# Fitting a minibinder to a bacterial flavin reductase-like protein

A surface that mixes aromatic rings, small residues and flexible charged side chains poses a problem of balance: a binder must cover the nonpolar parts without stranding polar groups away from water. Such a site, on a bacterial flavin reductase-like domain-containing protein, was the target of a 64-residue minibinder. All structures were computer models, and the effects on binding were predicted from them rather than measured.

Target sequence: MKEVSYKDLKFNPFNLLGKEWMLLSAGNEPDGCNTMTISWGHLGCIWGHNDPTVVVYIRPNRYTKTFVDKEDYFTLCVMDASFKKQMAYLGSVSGRDEDKIGKTGLTKVFAENSIYFKEAKLVLVCKKQYAADLKESGFIDKEVFDQAYPNGDLHTMYVGKIEKILVRDDEYLGK

Starting binder: QKLTEAKMNSGEGFFEFLRQQRERLKKESPDGKISFEEFLRWLDEKWDVYAPLFFSSWSSSDFR

Backbone model:
Amino acid sequence: MKEVSYKDLKFNPFNLLGKEWMLLSAGNEPDGCNTMTISWGHLGCIWGHNDPTVVVYIRPNRYTKTFVDKEDYFTLCVMDASFKKQMAYLGSVSGRDEDKIGKTGLTKVFAENSIYFKEAKLVLVCKKQYAADLKESGFIDKEVFDQAYPNGDLHTMYVGKIEKILVRDDEYLGK
Amino acid sequence: QKLTEAKMNSGEGFFEFLRQQRERLKKESPDGKISFEEFLRWLDEKWDVYAPLFFSSWSSSDFR
Repeated sequence: MKEVSYKDLKFNPFNLLGKEWMLLSAGNEPDGCNTMTISWGHLGCIWGHNDPTVVVYIRPNRYTKTFVDKEDYFTLCVMDASFKKQMAYLGSVSGRDEDKIGKTGLTKVFAENSIYFKEAKLVLVCKKQYAADLKESGFIDKEVFDQAYPNGDLHTMYVGKIEKILVRDDEYLGK
Repeated sequence: QKLTEAKMNSGEGFFEFLRQQRERLKKESPDGKISFEEFLRWLDEKWDVYAPLFFSSWSSSDFR
């Protein structure tokens, strides 16, 4: 994989998150790691001039949350469409209960202050800058709250600075 | 048990639905388990039935 600038990226973020999905991962080699599949999030800029950031959301019961909370870094991996069912599996199974990463045969790379997958087409290496639980009182449209959180399991929002971007080929690059 | 309507049109809802289905398949199995390969075969068989319920604004080819 090669490192690129965020200025070189070209893609539709709604397709990247909503159609292609990403693997959200955190951990270190001595203590272990975990991953989960996400289809929600944001790509943007905050807190610096042209400072690229992501926003991700994690429900309180996800095993990956314990790793994201502990670590300074997390990664987002975009995978080839051939991995779609493996990603569905990774999104549906808790790493508390089984070695789900090992069962998929994905190759862990402990580098870039975190963990990512060798098979990824795009890797965003993110340093956590801010975390906050969503609050019921923050929902101006109460139907959104009622539909998303009937069990009261509000997501924690994490903002991460994109410190490094790795690509396998030119799929997500401009010219 | 019915999946809530609130989760039928989201990726997170799809993953939760699959988690529930995997637990059901384990209970129906003679040894209380389902292998990764068995679950992927079930998922491949059922993909076109279930995925559109959660991604109605996307084509099914976007997820294959």

Each mutant of the binder was made from, and compared with, the working design, meaning the best one so far.

## 1. Ser10Thr

Ser10, in the loop between the binder's first two helices, rested against the target's Trp40. Replacing it with threonine was predicted to diminish binding. No reliable bound arrangement emerged, so any explanation, such as a poor fit of the branched side chain in the loop, remained tentative.

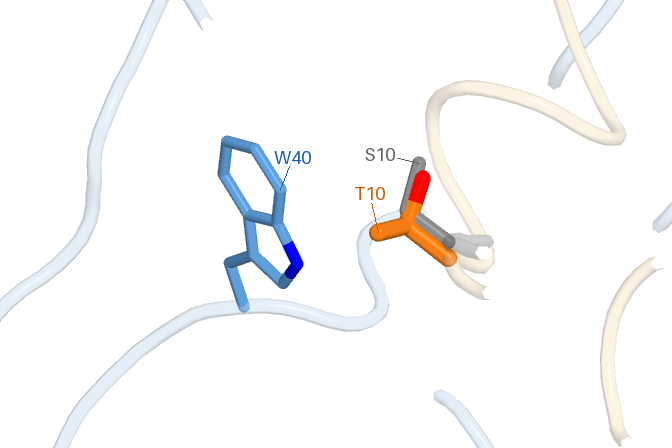
Ser10Thr beside target Trp40, with the old side chain gray, the new one orange and target residues blue. Throughout, dashed lines are the polar contacts of just the one model drawn; the description keeps to bonds found in a majority of the models.

## 2. Trp47Gln

Trp47, on the binder's third helix, lay across target Lys84, Lys85 and Ala88. The glutamine mutant was expected to be a weaker binder. It too could not be placed with confidence, but a small polar amide would plausibly cover the lysines' hydrocarbon stems less well than an indole ring.

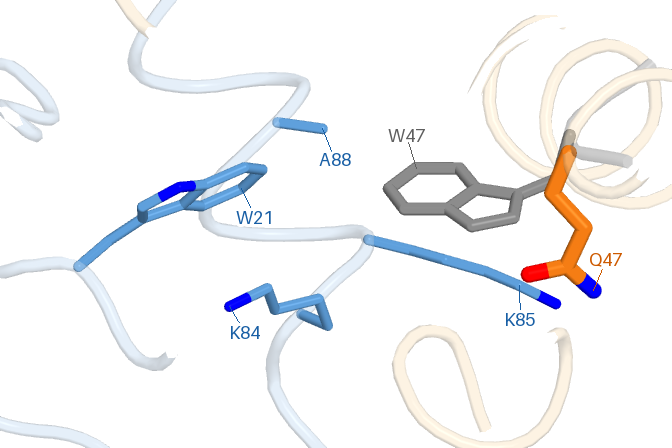
Trp47Gln with target Trp21, Lys84, Lys85 and Ala88.

## 3. Lys7Leu + Gly11Met

In the first helix, Lys7 held its positive charge near the target's Arg59; in the second, Gly11 only grazed target Ser39. Together the mutations were predicted to boost binding greatly, and the mutant became the working design.

Leu7 packed against target Pro150, while Met11 reached Trp21, Thr37, Ile38 and Ser39. The binder's N-terminal region also gained backbone hydrogen bonds to target Asn151 and Gln147, although Phe14 and Leu18 lost contacts. Relieving repulsion and filling empty space probably both helped, but their shares could not be separated.

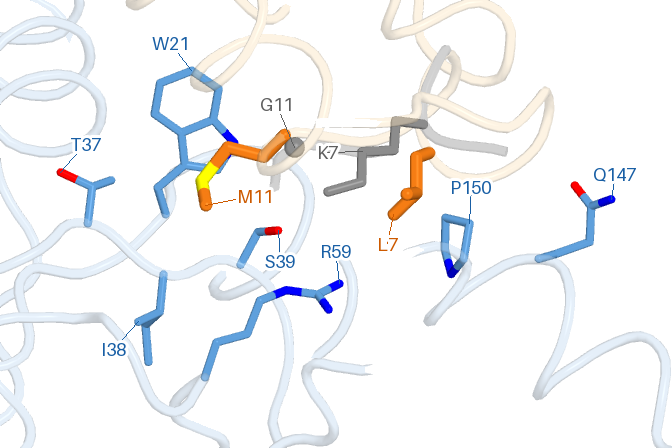
Lys7Leu + Gly11Met with target Trp21, Thr37, Ile38, Ser39, Arg59 and Pro150.

## 4. Phe36Tyr

Phe36, on the third helix, touched the target's Tyr89, Lys103 and Thr104. With tyrosine there, the design was expected to be a stronger binder, and the mutation was kept. The ring's partners stayed the same, so the contacts did not explain the gain, though a hydroxyl may suit these partly polar surroundings.

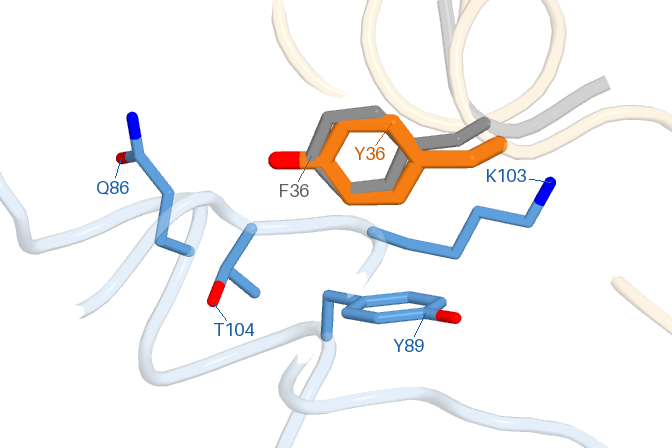
Phe36Tyr with target Tyr89, Lys103 and Thr104.

## 5. Asp31Asn + Phe39Tyr + Leu40Met

Asp31 sat in a loop without a lasting target contact. On the third helix, Phe39 met target Tyr89, and Leu40 met Lys85 and Tyr89. The combination was predicted to boost binding, and all three mutations entered the working design.

Tyr39 kept the ring contact and added a hydrogen bond to target Ser92. Met40 extended its predecessor's reach to Gln86, while Asn31 remained unengaged. The new hydrogen bond and wider packing were both plausible contributors.

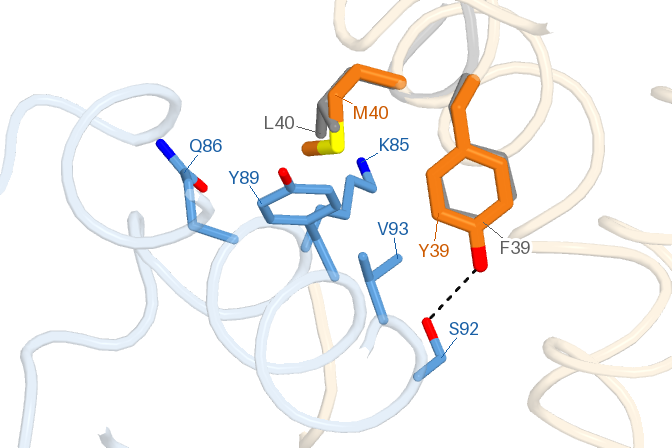
Phe39Tyr + Leu40Met with target Lys85, Gln86, Tyr89 and Ser92.

## 6. Ser10Ala

Ser10 still leaned on the target's Trp40. Removing its hydroxyl gave what was expected to be a much weaker binder. Ala10 made no stable contact, and the binder's Gln1 and Lys2 lost interactions with target Asn151 and Pro150, despite a new salt bridge from Glu12 to target Arg62. Since threonine had also fared poorly, serine's particular combination of small size and polarity may have set the loop's shape.

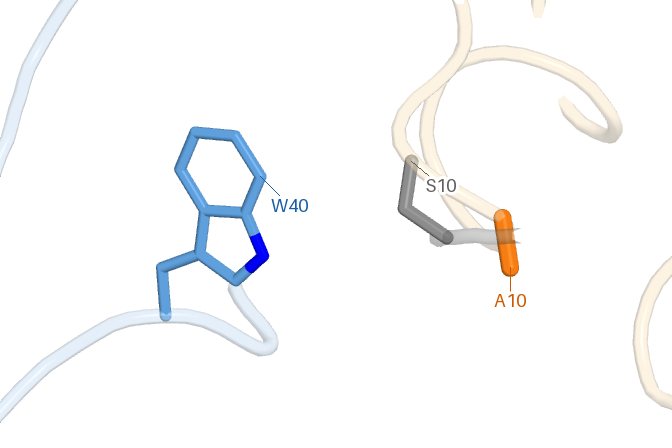
Ser10Ala beside target Trp40.

## 7. Leu7Phe + Arg64Phe

Leu7 packed against target Pro150, whereas the C-terminal Arg64 had no regular partner. Placing phenylalanine at both positions was predicted to diminish binding. Phe7 merely brushed target Arg59 and Gln147, and Phe64 found nothing to hold. The binder's Lys2 and Glu5 lost backbone hydrogen bonds and Ser10 left target Trp40, suggesting that the larger ring at position 7 had unsettled this region.

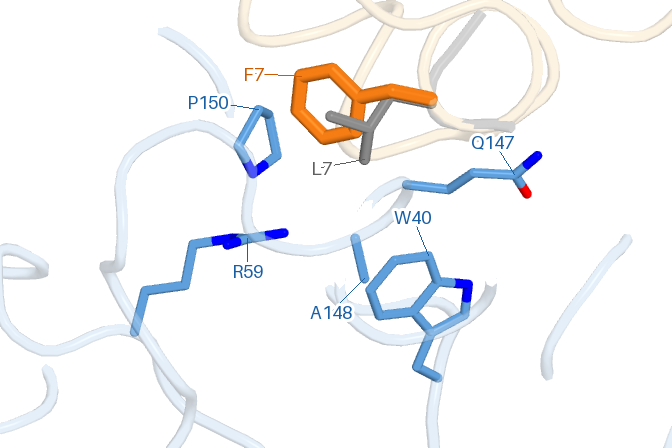
Leu7Phe with target Trp40, Arg59, Gln147 and Pro150.

## 8. Met40Asn

Met40 spanned the target's Lys85, Gln86 and Tyr89. Asparagine in its place was predicted to diminish binding sharply. Asn40 scarcely reached Tyr89, and the binder's nearby Leu43 lost contact with target Lys85. The site apparently needed a nonpolar side chain with some length, which both leucine and methionine had supplied.

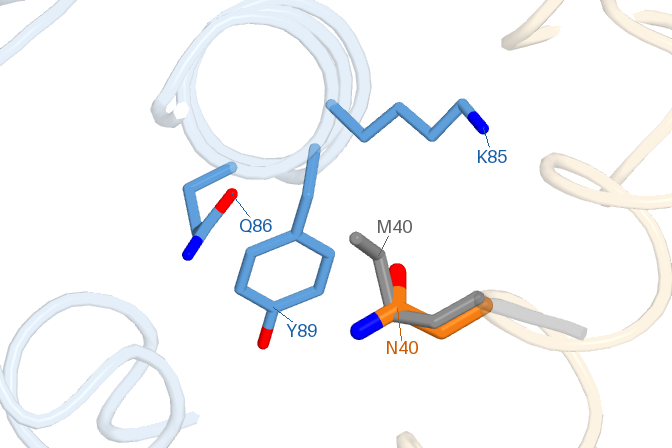
Met40Asn with target Lys85, Gln86 and Tyr89.

## 9. Lys2Ile

Near the N-terminus, Lys2 touched target Pro150 and hydrogen-bonded to Asn151 through the backbone. Isoleucine left predicted binding essentially unchanged and was not adopted. Both interactions survived, probably because neither required lysine's charged tip.

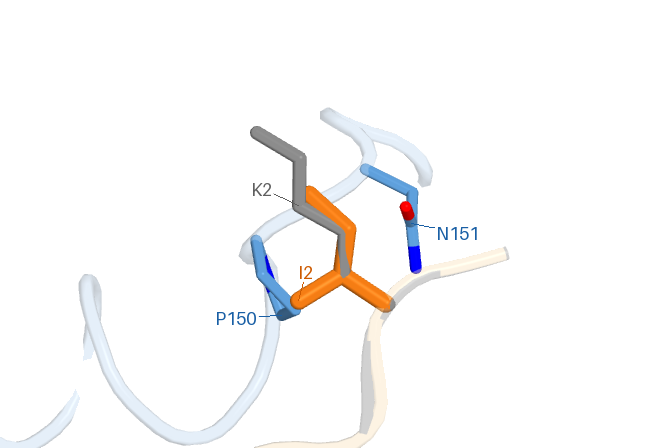
Lys2Ile with target Pro150 and Asn151.

## 10. Arg64Glu

Arg64, at the end of the binder's tail, had no persistent contact with the target. Reversing its charge was expected to make little difference to binding, so arginine stayed. Glu64 only skimmed target Ala81, consistent with a position largely exposed to water.

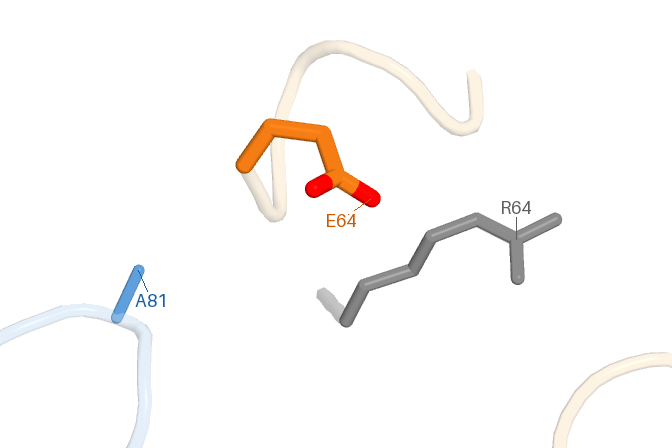
Arg64Glu near target Ala81, with the old binder overlaid on the new pose.

## 11. Gln1Val + Met11Glu

Gln1 packed against and hydrogen-bonded to target Asn151, while Met11 covered Trp21, Thr37, Ile38 and Ser39. This double mutant was expected to be a weaker binder. Val1 lost the hydrogen bond, and Glu11 retained only Trp21 and Ser39. A carboxylate in that sheltered spot would probably be costly to strip of water, although the loss at position 1 could also have mattered.

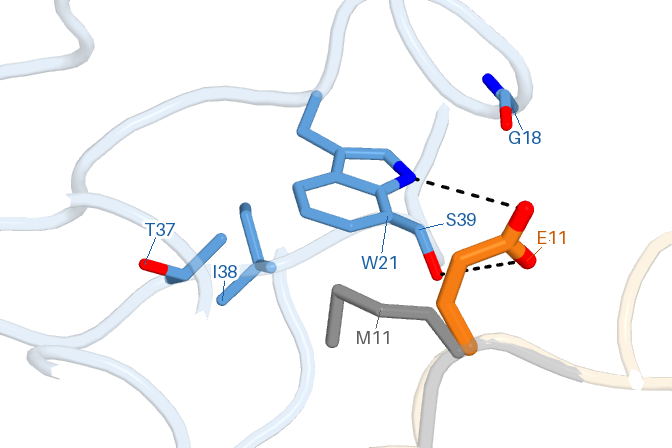
Met11Glu with target Trp21, Thr37, Ile38 and Ser39.

## 12. Phe15Val + Asp44Leu

From the second helix, Phe15 contacted target Trp21, Thr37, Ala88 and Gly91; from the third, Asp44 formed a salt bridge with Lys85. The pair of mutations was predicted to diminish binding. Val15 reached only Gly91, and Leu44 touched Lys85 without pairing with its charge. Either the vacated space or the missing salt bridge could have been responsible.

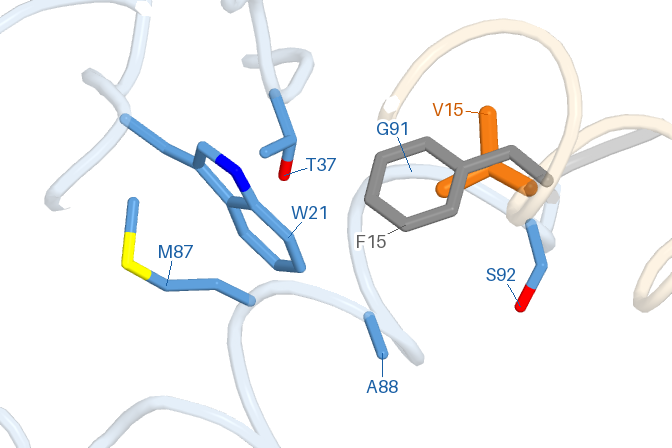
Phe15Val with target Trp21, Thr37, Ala88 and Gly91.

## 13. Tyr36Asp + Trp58Leu + Phe63Ser

Tyr36 lay against target Tyr89 and Lys103. In the tail, Trp58 rested on target Lys19, and Phe63 no longer had a consistent partner. A far weaker binder was expected from these mutations.

Asp36 kept its neighbors and even hydrogen-bonded to Tyr89, but neither Leu58 nor Ser63 held the target. The whole binder shifted, and Gln1 and Lys2 lost contacts. New polar interactions, including a salt bridge from binder Glu37 to target Lys103, apparently could not make up for the missing rings.

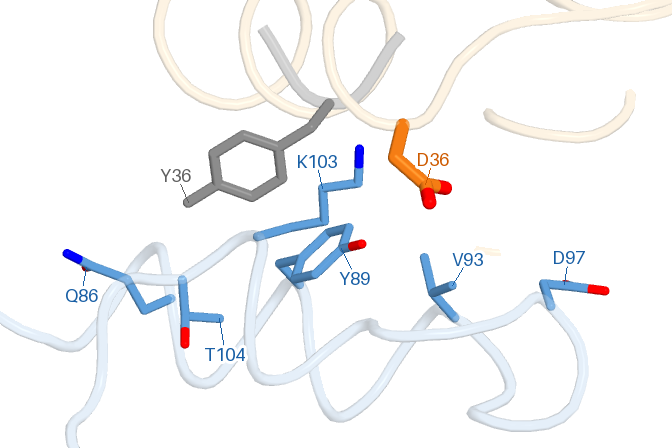
Tyr36Asp with target Tyr89, Lys103 and Thr104.

## 14. Met11Leu + Trp58Tyr

Met11 occupied the target patch of Trp21, Thr37, Ile38 and Ser39, and Trp58 contacted Lys19. Predicted binding stayed about level, and the working design was retained. Leu11 kept all those partners except Thr37, while Tyr58 held Lys19 and added a hydrogen bond to the backbone of target Gly18. Preserving each side chain's character seemed sufficient, though a loss and a gain might have canceled.

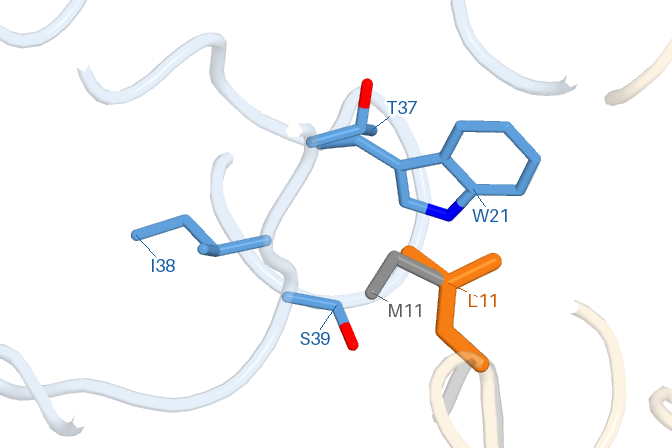
Met11Leu with target Trp21, Thr37, Ile38 and Ser39.

## 15. Tyr39Leu + Asp44Glu

Tyr39 packed against target Tyr89 and hydrogen-bonded to Ser92, and Asp44 paired with Lys85. The two mutations were predicted to diminish binding substantially. Leu39 and Glu44 still touched Tyr89 and Lys85, respectively, but the hydrogen bond and salt bridge both vanished. Glutamate had kept the charge, so its extra length presumably spoiled the geometry.

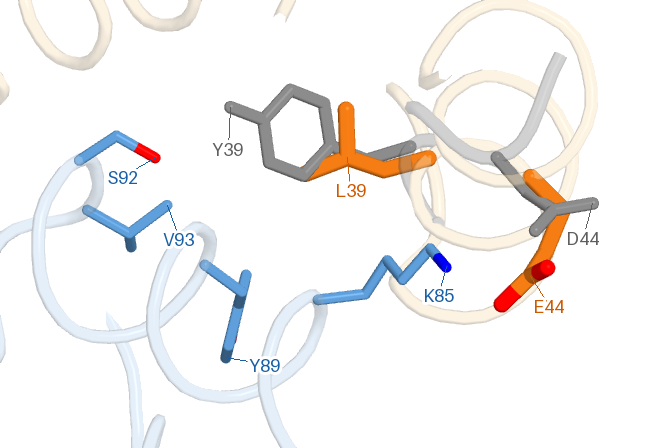
Tyr39Leu + Asp44Glu with target Lys85, Tyr89 and Ser92.

## 16. Glu5Asp + Ser10Glu

Glu5, in the first helix, made a backbone hydrogen bond to target Gln147, and Ser10 touched Trp40. The resulting mutant was expected to be a weaker binder. Neither new residue engaged the target steadily, and Gln1 and Lys2 lost contacts much as they had with Ser10Ala. The resemblance implicated position 10, although aspartate, a poor helix former, may have contributed.

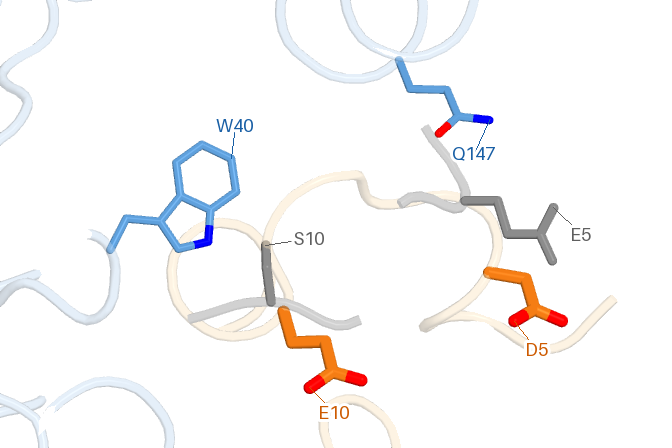
Glu5Asp + Ser10Glu with target Trp40 and Gln147.

## 17. Tyr39Trp + Leu43Tyr

Tyr39 engaged target Tyr89 and Ser92; one helical turn away, Leu43 touched Lys85. Enlarging both was predicted to diminish binding. Tyr43 additionally reached target Ala88, but Trp39 lacked the hydrogen bond to Ser92. The binder's Met11 also lost target Thr37 and Ile38, so the added bulk may have disturbed packing farther away.

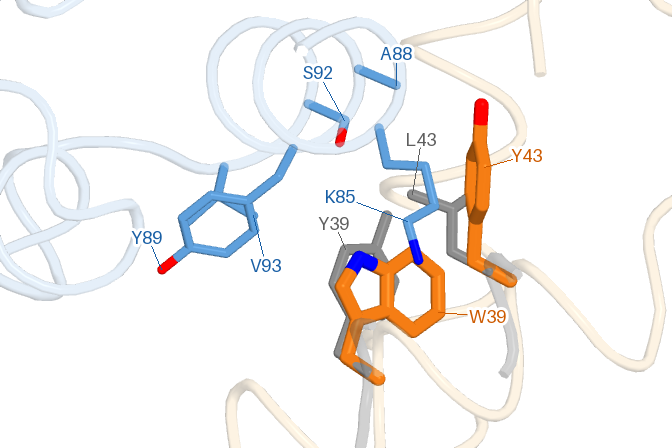
Tyr39Trp + Leu43Tyr with target Lys85, Ala88, Tyr89 and Ser92.

## 18. Glu5His + Ala6Tyr + Tyr39Thr

Glu5 and Ala6 made backbone hydrogen bonds to target Gln147, which Ala6 also packed against, and Tyr39 held Tyr89 and Ser92. The triple mutant was expected to be a weaker binder. Tyr6 kept its interactions and added target Ala148, but His5 and Thr39 hardly met the target. As in the other mutants that replaced Tyr39, the Ser92 hydrogen bond disappeared, a likely though never isolated cost.

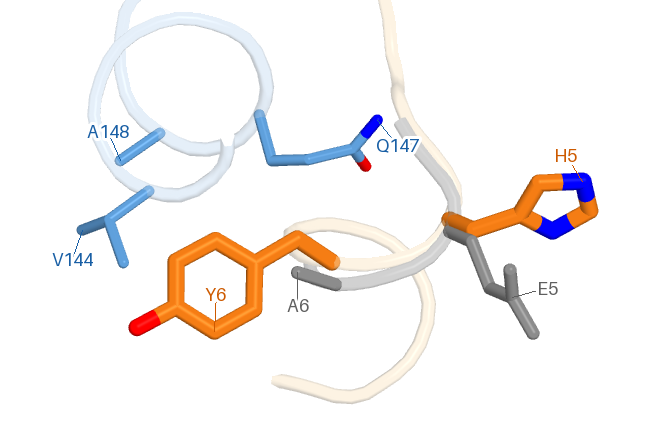
Glu5His + Ala6Tyr with target Val144, Gln147 and Ala148.

## What the target wanted from a binder

The best design was mutant 5, carrying Lys7Leu + Gly11Met + Asp31Asn + Phe36Tyr + Phe39Tyr + Leu40Met. Its interface was modeled with confidence, and it was expected to be a much stronger binder than the starting design.

Final binder: QKLTEALMNSMEGFFEFLRQQRERLKKESPNGKISYEEYMRWLDEKWDVYAPLFFSSWSSSDFR

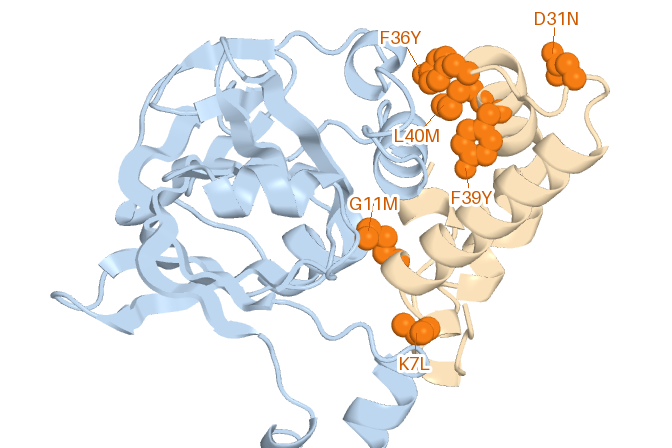
The final complex, with the target pale blue, the binder pale orange and side chains that differ from the start as orange spheres.

Around the target's Trp21 and Thr37, the predictions favored nonpolar filling: methionine or perhaps leucine at binder position 11, alongside Phe15. Leucine at 7 suited target Pro150, and serine at 10, beside target Trp40, outperformed every replacement tried.

Along the target helix from Lys84 to Ser92, they favored packing combined with well-placed polar groups. This meant tyrosines at binder positions 36 and 39, a long nonpolar residue at 40, tryptophan at 47, and aspartate at 44 to pair with target Lys85. Binder positions 2 and 64 were more forgiving.

The predictions weighed against short polar replacements at packed positions, a charge at 11, and extra bulk at 7, 39 or 43, though much of this evidence came from combined mutations. They favored side chains that filled the available space while preserving the neighboring hydrogen bonds and salt bridges.